Researcher: An aspartate flanked by aromatic residues marks this site on the FDX-ACB domain of the phenylalanine--tRNA ligase beta subunit from Streptococcus pyogenes serotype M3.

The target is: TKFPAMTRDIALLLDREVSHQAIVTAIESAGVKRLTKIKLFDVYEGATIQAGKKSMAYSLTFQNPNDNLTDEEVAKYMEKITKALTEQVGAEVR

The starting minibinder, 65 residues long, is: SERLSLYAYYEREGNFAYLYFIVVDENGNVVARHVRIMFFEDPDDFTEEFFERIARHRARIFGIQ

Here is the predicted structure of the unmutated complex.
């Protein structure tokens, strides 16, 4: 029987030149095995965003094939991913 | 310090979705307006839930709830 996936959305404030691929590489570098899907679903530049910056919204899906995940486990995964994004692409995670 | 409101709605035409985002101030003046046009090879891939996720991201950008 398949165990439920858990999804978390994040918004990233980034320099405009940072590519989608760089962000995916940074997320994957966190080494979180339970991460099964990375989806970019919105990009915004304009009013209230500093010139030269953009906001990108990602959906991250986690699943354990052998058991349920807990909110605490996913929170730790999000911490690892957030750290990688900050360190590697200079993201301000919202 | 000014309170802003976001009005978000969409229109469908075939495989296209037209997403509208309008930010207004307390007096009803439009301070930002954006249209996003999306193509979906399968029209059923555009859902109300998907639209609401985009709307929440846009609300966050303008400091709205």
């Amino acid at each position: 029987t398949k165990f439920p996936a858990m999804t978390r959305d994040i918004a990233l404030l980034l320099d405009r030149e940072v590519s989608h691929q760089a962000i995916v590489t940074a997320i994957e570098s966190a080494g979180v095995k339970r991460l099964t899907k990375i989806k970019l679903f919105d990009v915004y530049e304009g009013a209230t965003i500093q010139a030269g910056k953009k906001s990108m919204a990602y959906s991250l899906t986690f699943q354990n094939p052998n058991d349920n995940l807990t909110d605490e486990e996913v929170a730790k995964y999000m911490e690892k991913i957030t750290k990688a994004l900050t360190e590697q692409v200079g993201a301000e995670v919202r | 310090s000014e309170r802003l409101s976001l009005y978000a709605y969409y229109e469908r035409e075939g495989n296209f979705a037209y997403l509208y985002f309008i930010v207004v101030d307390e007096n009803g003046n439009v301070v930002a307006r954006h249209v996003r046009i999306m193509f979906f090879e399968d029209p059923d891939d555009f859902t109300e839930e998907f639209f609401e996720r985009i709307a929440r991201h846009r609300a966050r950008i303008f400091g709205i709830q």

How do they meet?

Modeller: Every structure and outcome here is a computed prediction, plausible but untested by measurement. That aspartate, target D42, forms salt bridges with binder R36, on the third strand, and R58, on the helix. Binder H57 hydrogen bonds to it, and I54 rests against it. To one side, binder F50 and R53 cover target F41, with R53 also reaching target D9 and S59. To the other, binder I61 and F62 meet target Y44 and the loop beyond.

Researcher: Call the best design so far the reference. Is my colleague right to expect the R36Y, H57E, I61D mutant to bind more poorly?

Modeller: Yes, it is predicted to do far worse, so the start remains the reference. Binder R36 and H57 normally engage target D42, while I61 lies against target Y44, I49 and S55. The mutant has no reliable placement. Removing a positive charge and adding acids near an aspartate plausibly causes repulsion, but no single swap can be blamed.

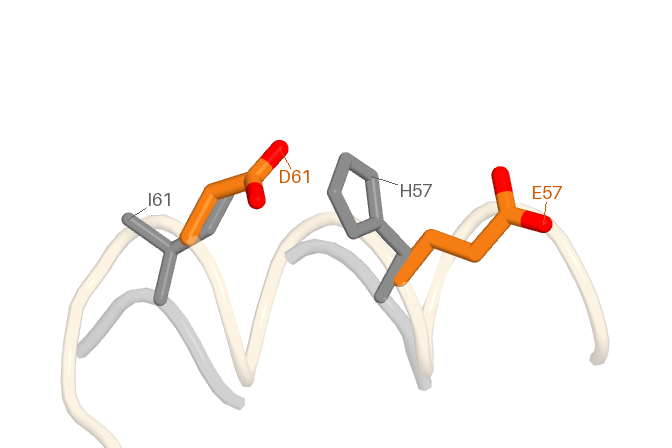
H57E and I61D, with the old binder overlaid on the new pose, old side chains gray and new ones orange; target residues, otherwise blue, are too distant to draw. The close-ups each come from a single predicted structure, whose polar contacts are dashed; the text counts only contacts that most of the models share.

Researcher: Suppose I54H and R58K are introduced. What happens to binding?

Modeller: It probably weakens greatly, and neither swap is kept. In the reference, both positions touch target D42, and binder R58 also leans on target Y44. The mutant finds no convincing fit. Histidine is more polar than isoleucine, and lysine lacks arginine's flat, hydrogen-bonding head, so either could matter.

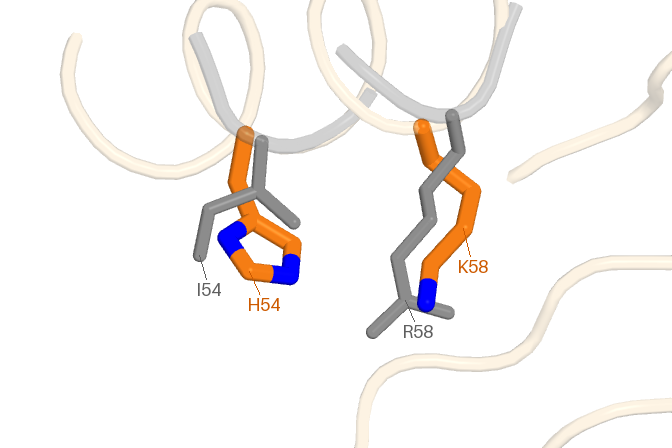
I54H and R58K, with the old binder overlaid on the new pose and no target residue near enough to draw.

Researcher: Does combining E2R, R60F and I61V favor or disfavor binding?

Modeller: Neither, in the prediction, so the reference stands. Binder position 60 trades target R94 for T48, V61 loses the isoleucine's steady contacts, and loop position 2 has none either way. The binder also sits differently, so the tie says little about these swaps in the original arrangement.

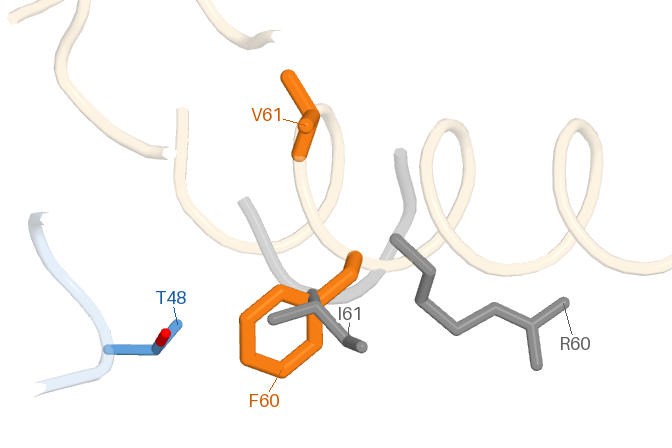
R60F and I61V with target T48, the old binder overlaid on the new pose.

Researcher: How does R36K alone compare with the reference?

Modeller: It probably underperforms, and is dropped. Lysine keeps the salt bridge to target D42 but loses arginine's hydrogen bond to the target F41 backbone. Binder I54, I61 and F62 also lose contacts, while I64 and Q65 pick up target R94 and T48. Preserving the charge is apparently insufficient in this setting.

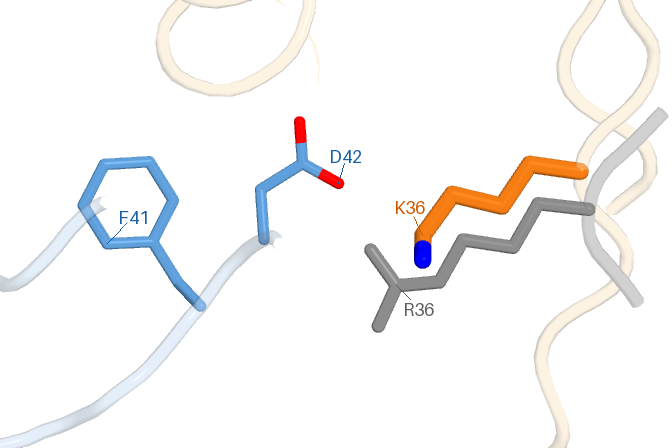
R36K with target F41 and D42.

Researcher: My colleague expects weaker binding from I61A. Do you agree?

Modeller: No, predicted binding is slightly stronger, and this becomes the reference. On the helix, isoleucine rests against target Y44, I49 and S55, which alanine only grazes. Meanwhile binder H57 gains target M56, the R60 backbone bonds to target R94, and F62 loses target A47. A smaller side chain may let the helix settle a little differently.

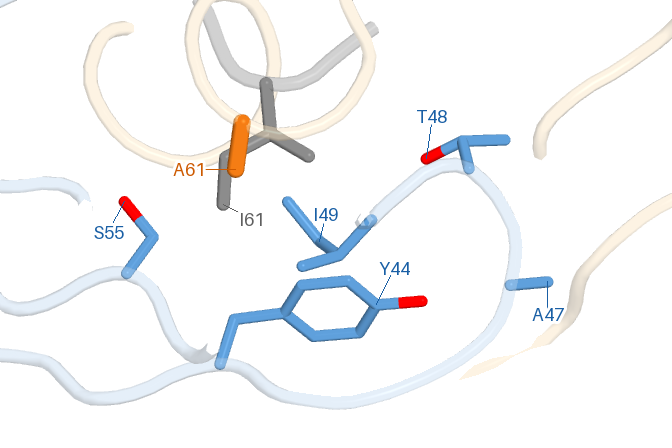
I61A with target Y44, A47, T48, I49 and S55.

Researcher: What happens if R58W goes in?

Modeller: Binding probably weakens sharply, so arginine stays. Tryptophan still lies against target Y44 but cannot form the salt bridge to D42. Binder F50 also leaves target F41, although the A61 backbone gains a bond to target R94. Arginine seems to suit this helix position because it serves both an acid and a neighboring ring.

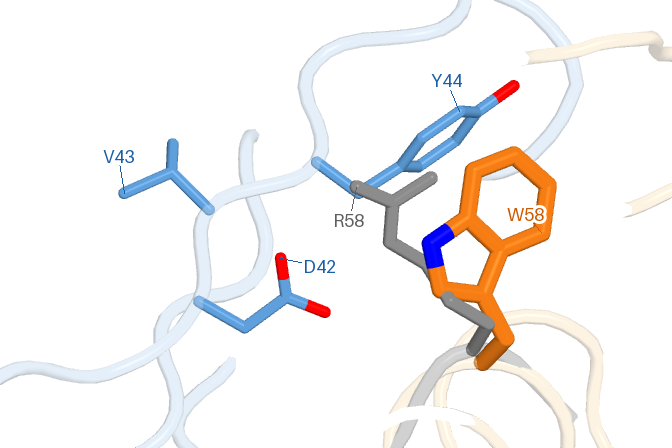
R58W with target D42, V43 and Y44.

Researcher: Does pairing H57R with R58K help or hinder binding?

Modeller: It is predicted to hinder it severely, and the pair is discarded. Binder H57 normally hydrogen bonds to target D42 and S55 while fitting against M56 and A57, and binder R58 pairs with target D42. The mutant cannot be placed with confidence. Both replacements are positive, which suggests that shape and bonding geometry matter beyond charge.

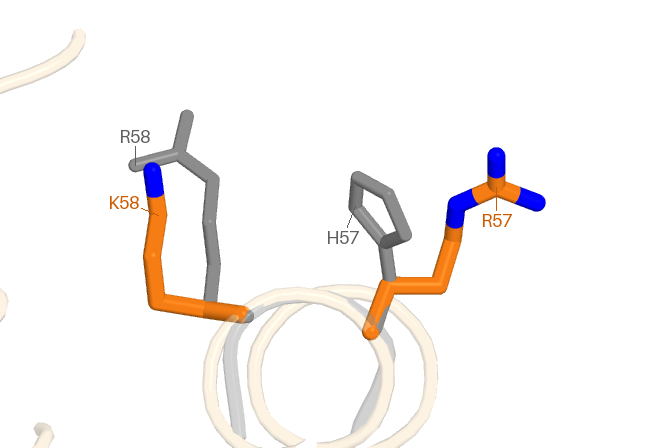
H57R and R58K, with the old binder overlaid on the new pose and no target residue within drawing range.

Researcher: Evaluate R36H with A61N against the reference.

Modeller: It probably falls far short, leaving the reference unchanged. Before the swaps, binder R36 holds target D42 and the F41 backbone, while A61 skims the surface around target Y44. Afterwards, no dependable pose emerges. Histidine may be too short and too weakly charged to replace arginine, but the asparagine's share is unknown.

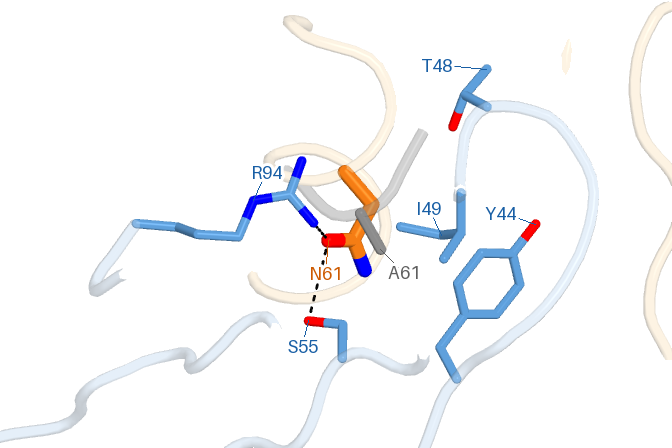
A61N with target Y44, T48, I49, S55 and R94.

Researcher: Should H34D with R36K bind more poorly, as my colleague expects?

Modeller: No, it is predicted to bind more strongly, and both swaps carry forward. On the third strand, binder position 34 touches target Y44 before and after. K36 gives up the target F41 backbone bond but lies against D42 and keeps that salt bridge, while binder A32 gains target A47. R36K fares worse in its earlier mutant, but that one lacks both H34D and I61A, so the reversal cannot be assigned to H34D alone.

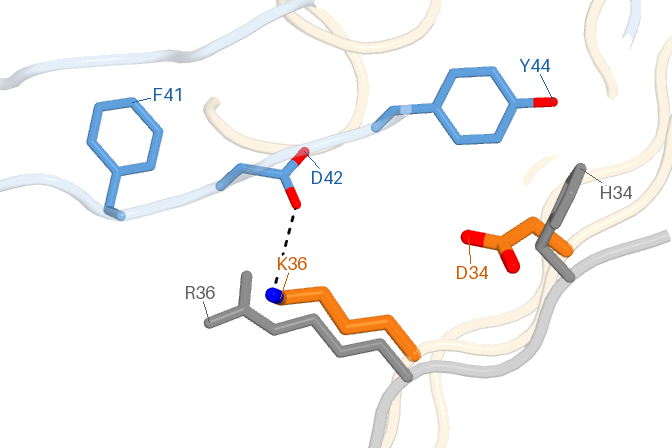
H34D and R36K with target F41, D42 and Y44.

Researcher: Suppose the helix takes E49D, F50L and F62Y. What follows?

Modeller: Binding likely improves, making this the reference. Binder L50 covers target F41 and Y62 meets target Y44, as the phenylalanines do, and position 49 still has no lasting contact. Binder R58 now rests on target D42, and A61 engages target Y44 and T48, while binder A32 and D34 lose their packing. The helix may sit better, though the swaps share the credit.

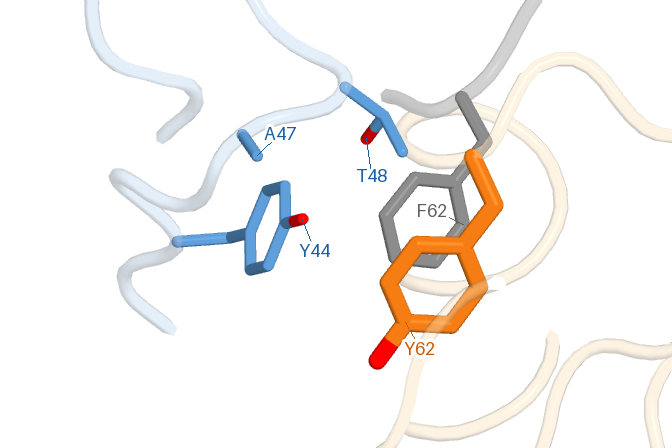
F62Y with target Y44, A47 and T48.

Researcher: Does A17V favor or disfavor binding?

Modeller: Probably neither, and it is not kept. At this position on the binder's second strand, neither alanine nor the bulkier valine consistently reaches the target.

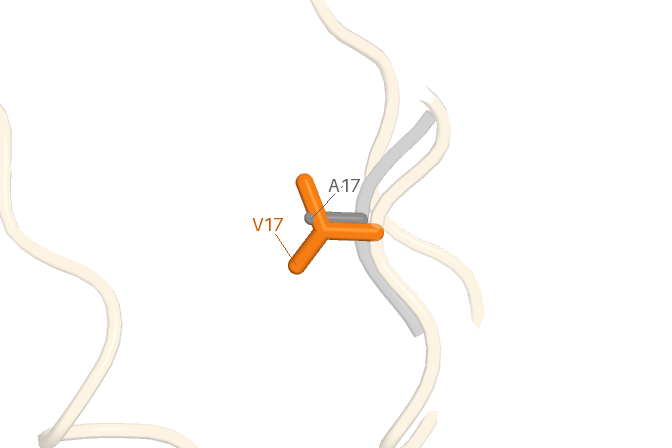
A17V, with no target residue close enough to draw.

Researcher: How does D34V with R53F measure up?

Modeller: It probably underperforms badly, so the reference holds. Binder D34 only brushes target Y44, whereas R53 forms a salt bridge with target D9, hydrogen bonds to S59 and lies over F41. The mutant has no trustworthy pose. Phenylalanine cannot make those polar links, a plausible cause, although the swap is not tested alone.

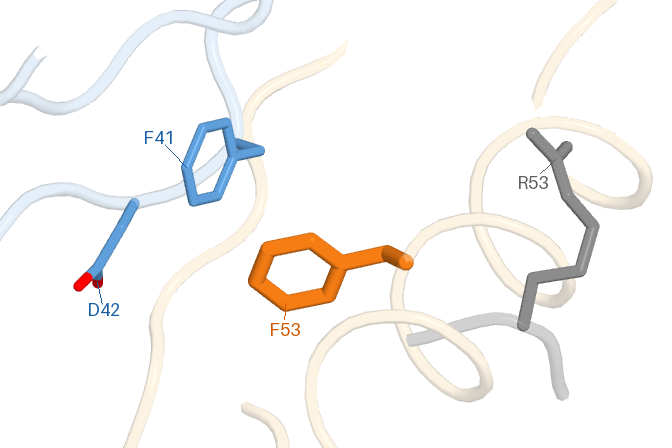
R53F with target F41 and D42, the old binder overlaid on the new pose.

Researcher: My colleague predicts poorer binding for R58Y. What is your opinion?

Modeller: The prediction agrees, by a wide margin, and R58 stays. Tyrosine keeps contact with target Y44 but forfeits the D42 salt bridge, and binder Y62 loses target Y44. New contacts with target V43 and A11 apparently do not compensate. As with tryptophan, a ring seems to do only part of arginine's job.

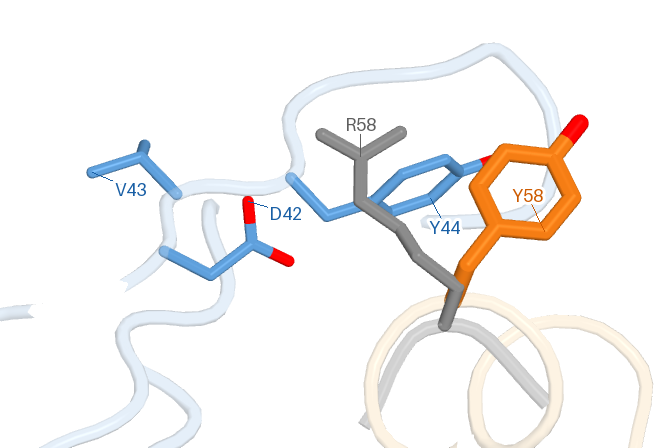
R58Y with target D42, V43 and Y44.

Researcher: What would R53H, R60D and A61N do together?

Modeller: Binding would probably weaken greatly, so none is adopted. Binder H53 still touches target F41 and hydrogen bonds to D9, but the salt bridge and S59 bond disappear. Binder D60 is marginal to the interface, like the arginine it replaces, and N61 adds a hydrogen bond to target R94. The losses at position 53 may outweigh that gain, but the effects are entangled.

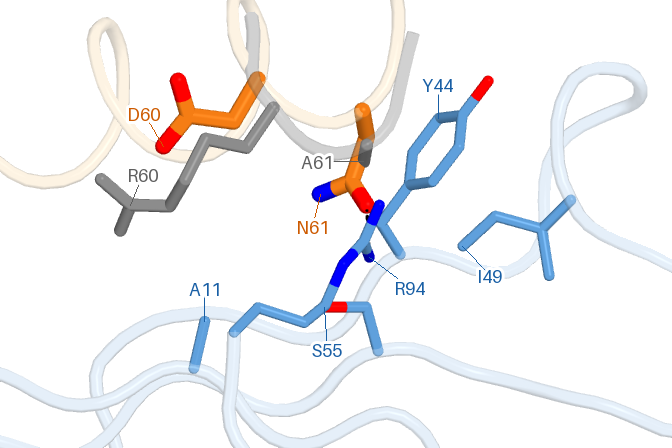
R60D and A61N with target A11, Y44, I49, S55 and R94.

Researcher: Comment on whether A32V, F39Y and A55V together help or hinder.

Modeller: They are predicted to help binding, and the mutant becomes the reference. None of these binder positions has a steady target contact beforehand. Afterwards V32, on the third strand, just grazes target T48, while Y39 on that strand and V55 on the helix remain uninvolved. The contacts do not explain the gain.

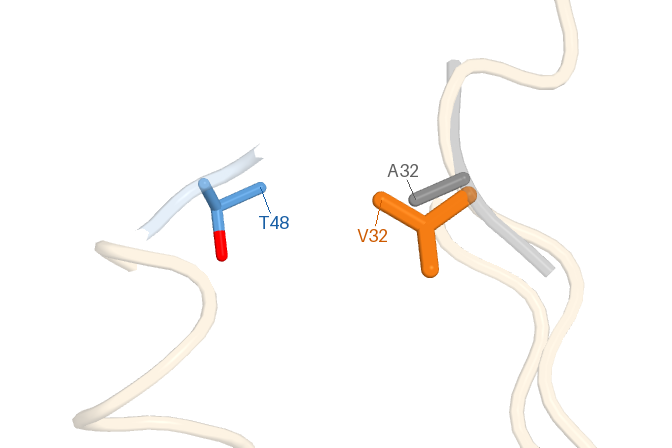
A32V with target T48.

Researcher: How does Y9R compare with the reference?

Modeller: It probably matches it, so tyrosine stays. This position on the binder's first strand has no persistent target contact with either residue, and the added charge finds no partner there.

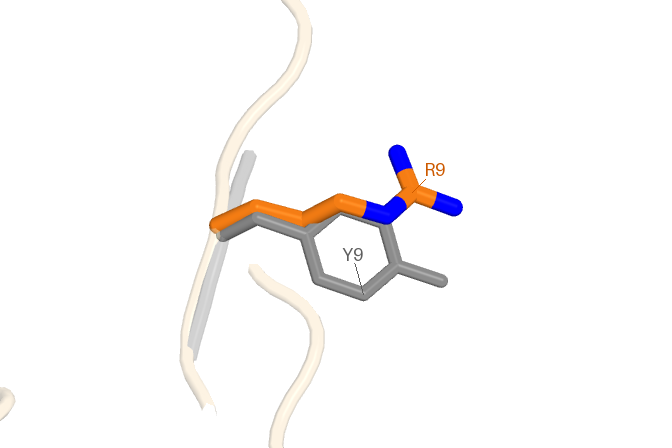
Y9R, with no target residue near enough to show.

Researcher: Is my colleague right to expect weaker binding from A61I?

Modeller: No, predicted binding is comparable, and alanine is retained. Alanine touches target Y44 and bonds to T48 through its backbone, whereas isoleucine lies against Y44, T48 and S55. Binder D34 and Y62 gain contacts as K36 and H57 lose some. Alanine's slight earlier advantage seems to depend on its surroundings.

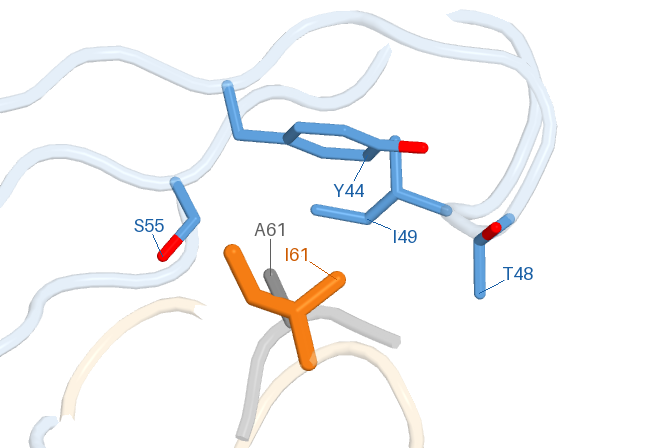
A61I with target Y44, T48, I49 and S55.

Researcher: Suppose Y62W is introduced. What happens?

Modeller: Probably little change, and tyrosine remains. Tryptophan still rests on target Y44 and adds hydrogen bonds to Y44, T48 and the A47 backbone. Binder R56 gains a salt bridge with target D9, but A61 loses its hold on target Y44 and T48. Extra hydrogen bonds need not pay, since they generally replace bonds to water.

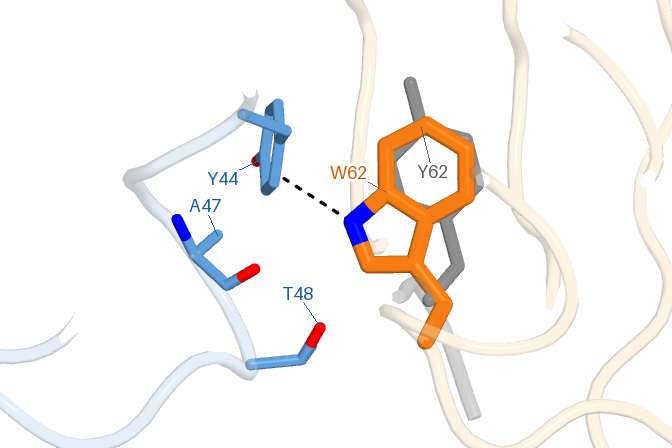
Y62W with target Y44, A47 and T48.

Researcher: Do E2R, A61V and Y62F together favor or disfavor binding?

Modeller: Neither, as modelled, so the reference is unchanged. Binder V61 and F62 both keep target Y44, adding I49 and T48 respectively, while position 61 loses its backbone bond to target T48. Binder position 2 still makes no steady contact. This patch appears to accept several nonpolar shapes.

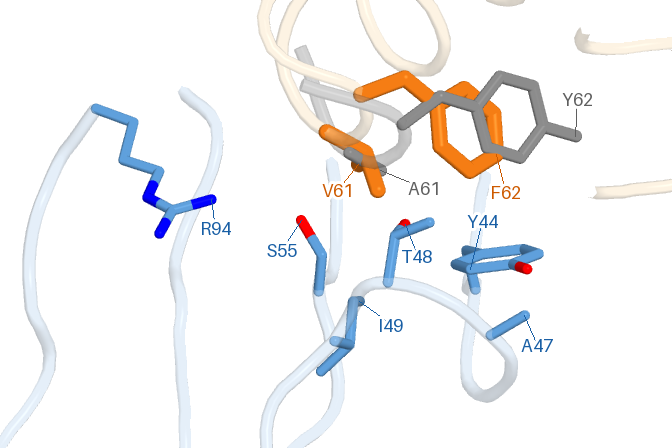
A61V and Y62F with target Y44, A47, T48, I49, S55 and R94.

Researcher: Which design comes out best overall?

Modeller: The one carrying A32V, H34D, R36K, F39Y, E49D, F50L, A55V, I61A and F62Y. It is predicted to bind far better than the start, with a confidently modelled interface.

Its sequence is: SERLSLYAYYEREGNFAYLYFIVVDENGNVVVRDVKIMYFEDPDDFTEDLFERIVRHRARAYGIQ

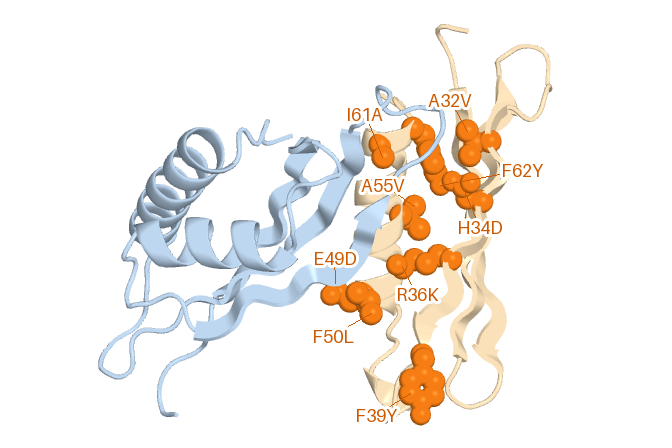
The whole final complex, with the target pale blue, the binder pale orange and side chains that differ from the start as orange spheres.

Researcher: What does this target want from a binder?

Modeller: The predictions favor a helix that surrounds target D42 with well-fitted partners. Binder R58 has the clearest support, pairing with target D42 while lying against Y44 and bonding to the V43 backbone. Binder H57 links target D42 and S55, and R53 joins target D9, F41 and S59, though the evidence for both comes from combined swaps. From the strand, binder position 36 supplies another positive charge, with lysine's success depending on context.

Around that center, they favor nonpolar side chains at binder positions 50 and 54 over target F41, and an aromatic at 62 against target Y44. Binder position 61 accepts alanine, valine or isoleucine.

They disfavor aromatic replacements for binder R58, and every tested combination that disturbs R53, I54 or H57, removes the charge at 36, or puts aspartate or asparagine at 61. Adding contacts at the edge is no dependable route to stronger predicted binding, so preserve the central salt bridges and hydrogen bonds first.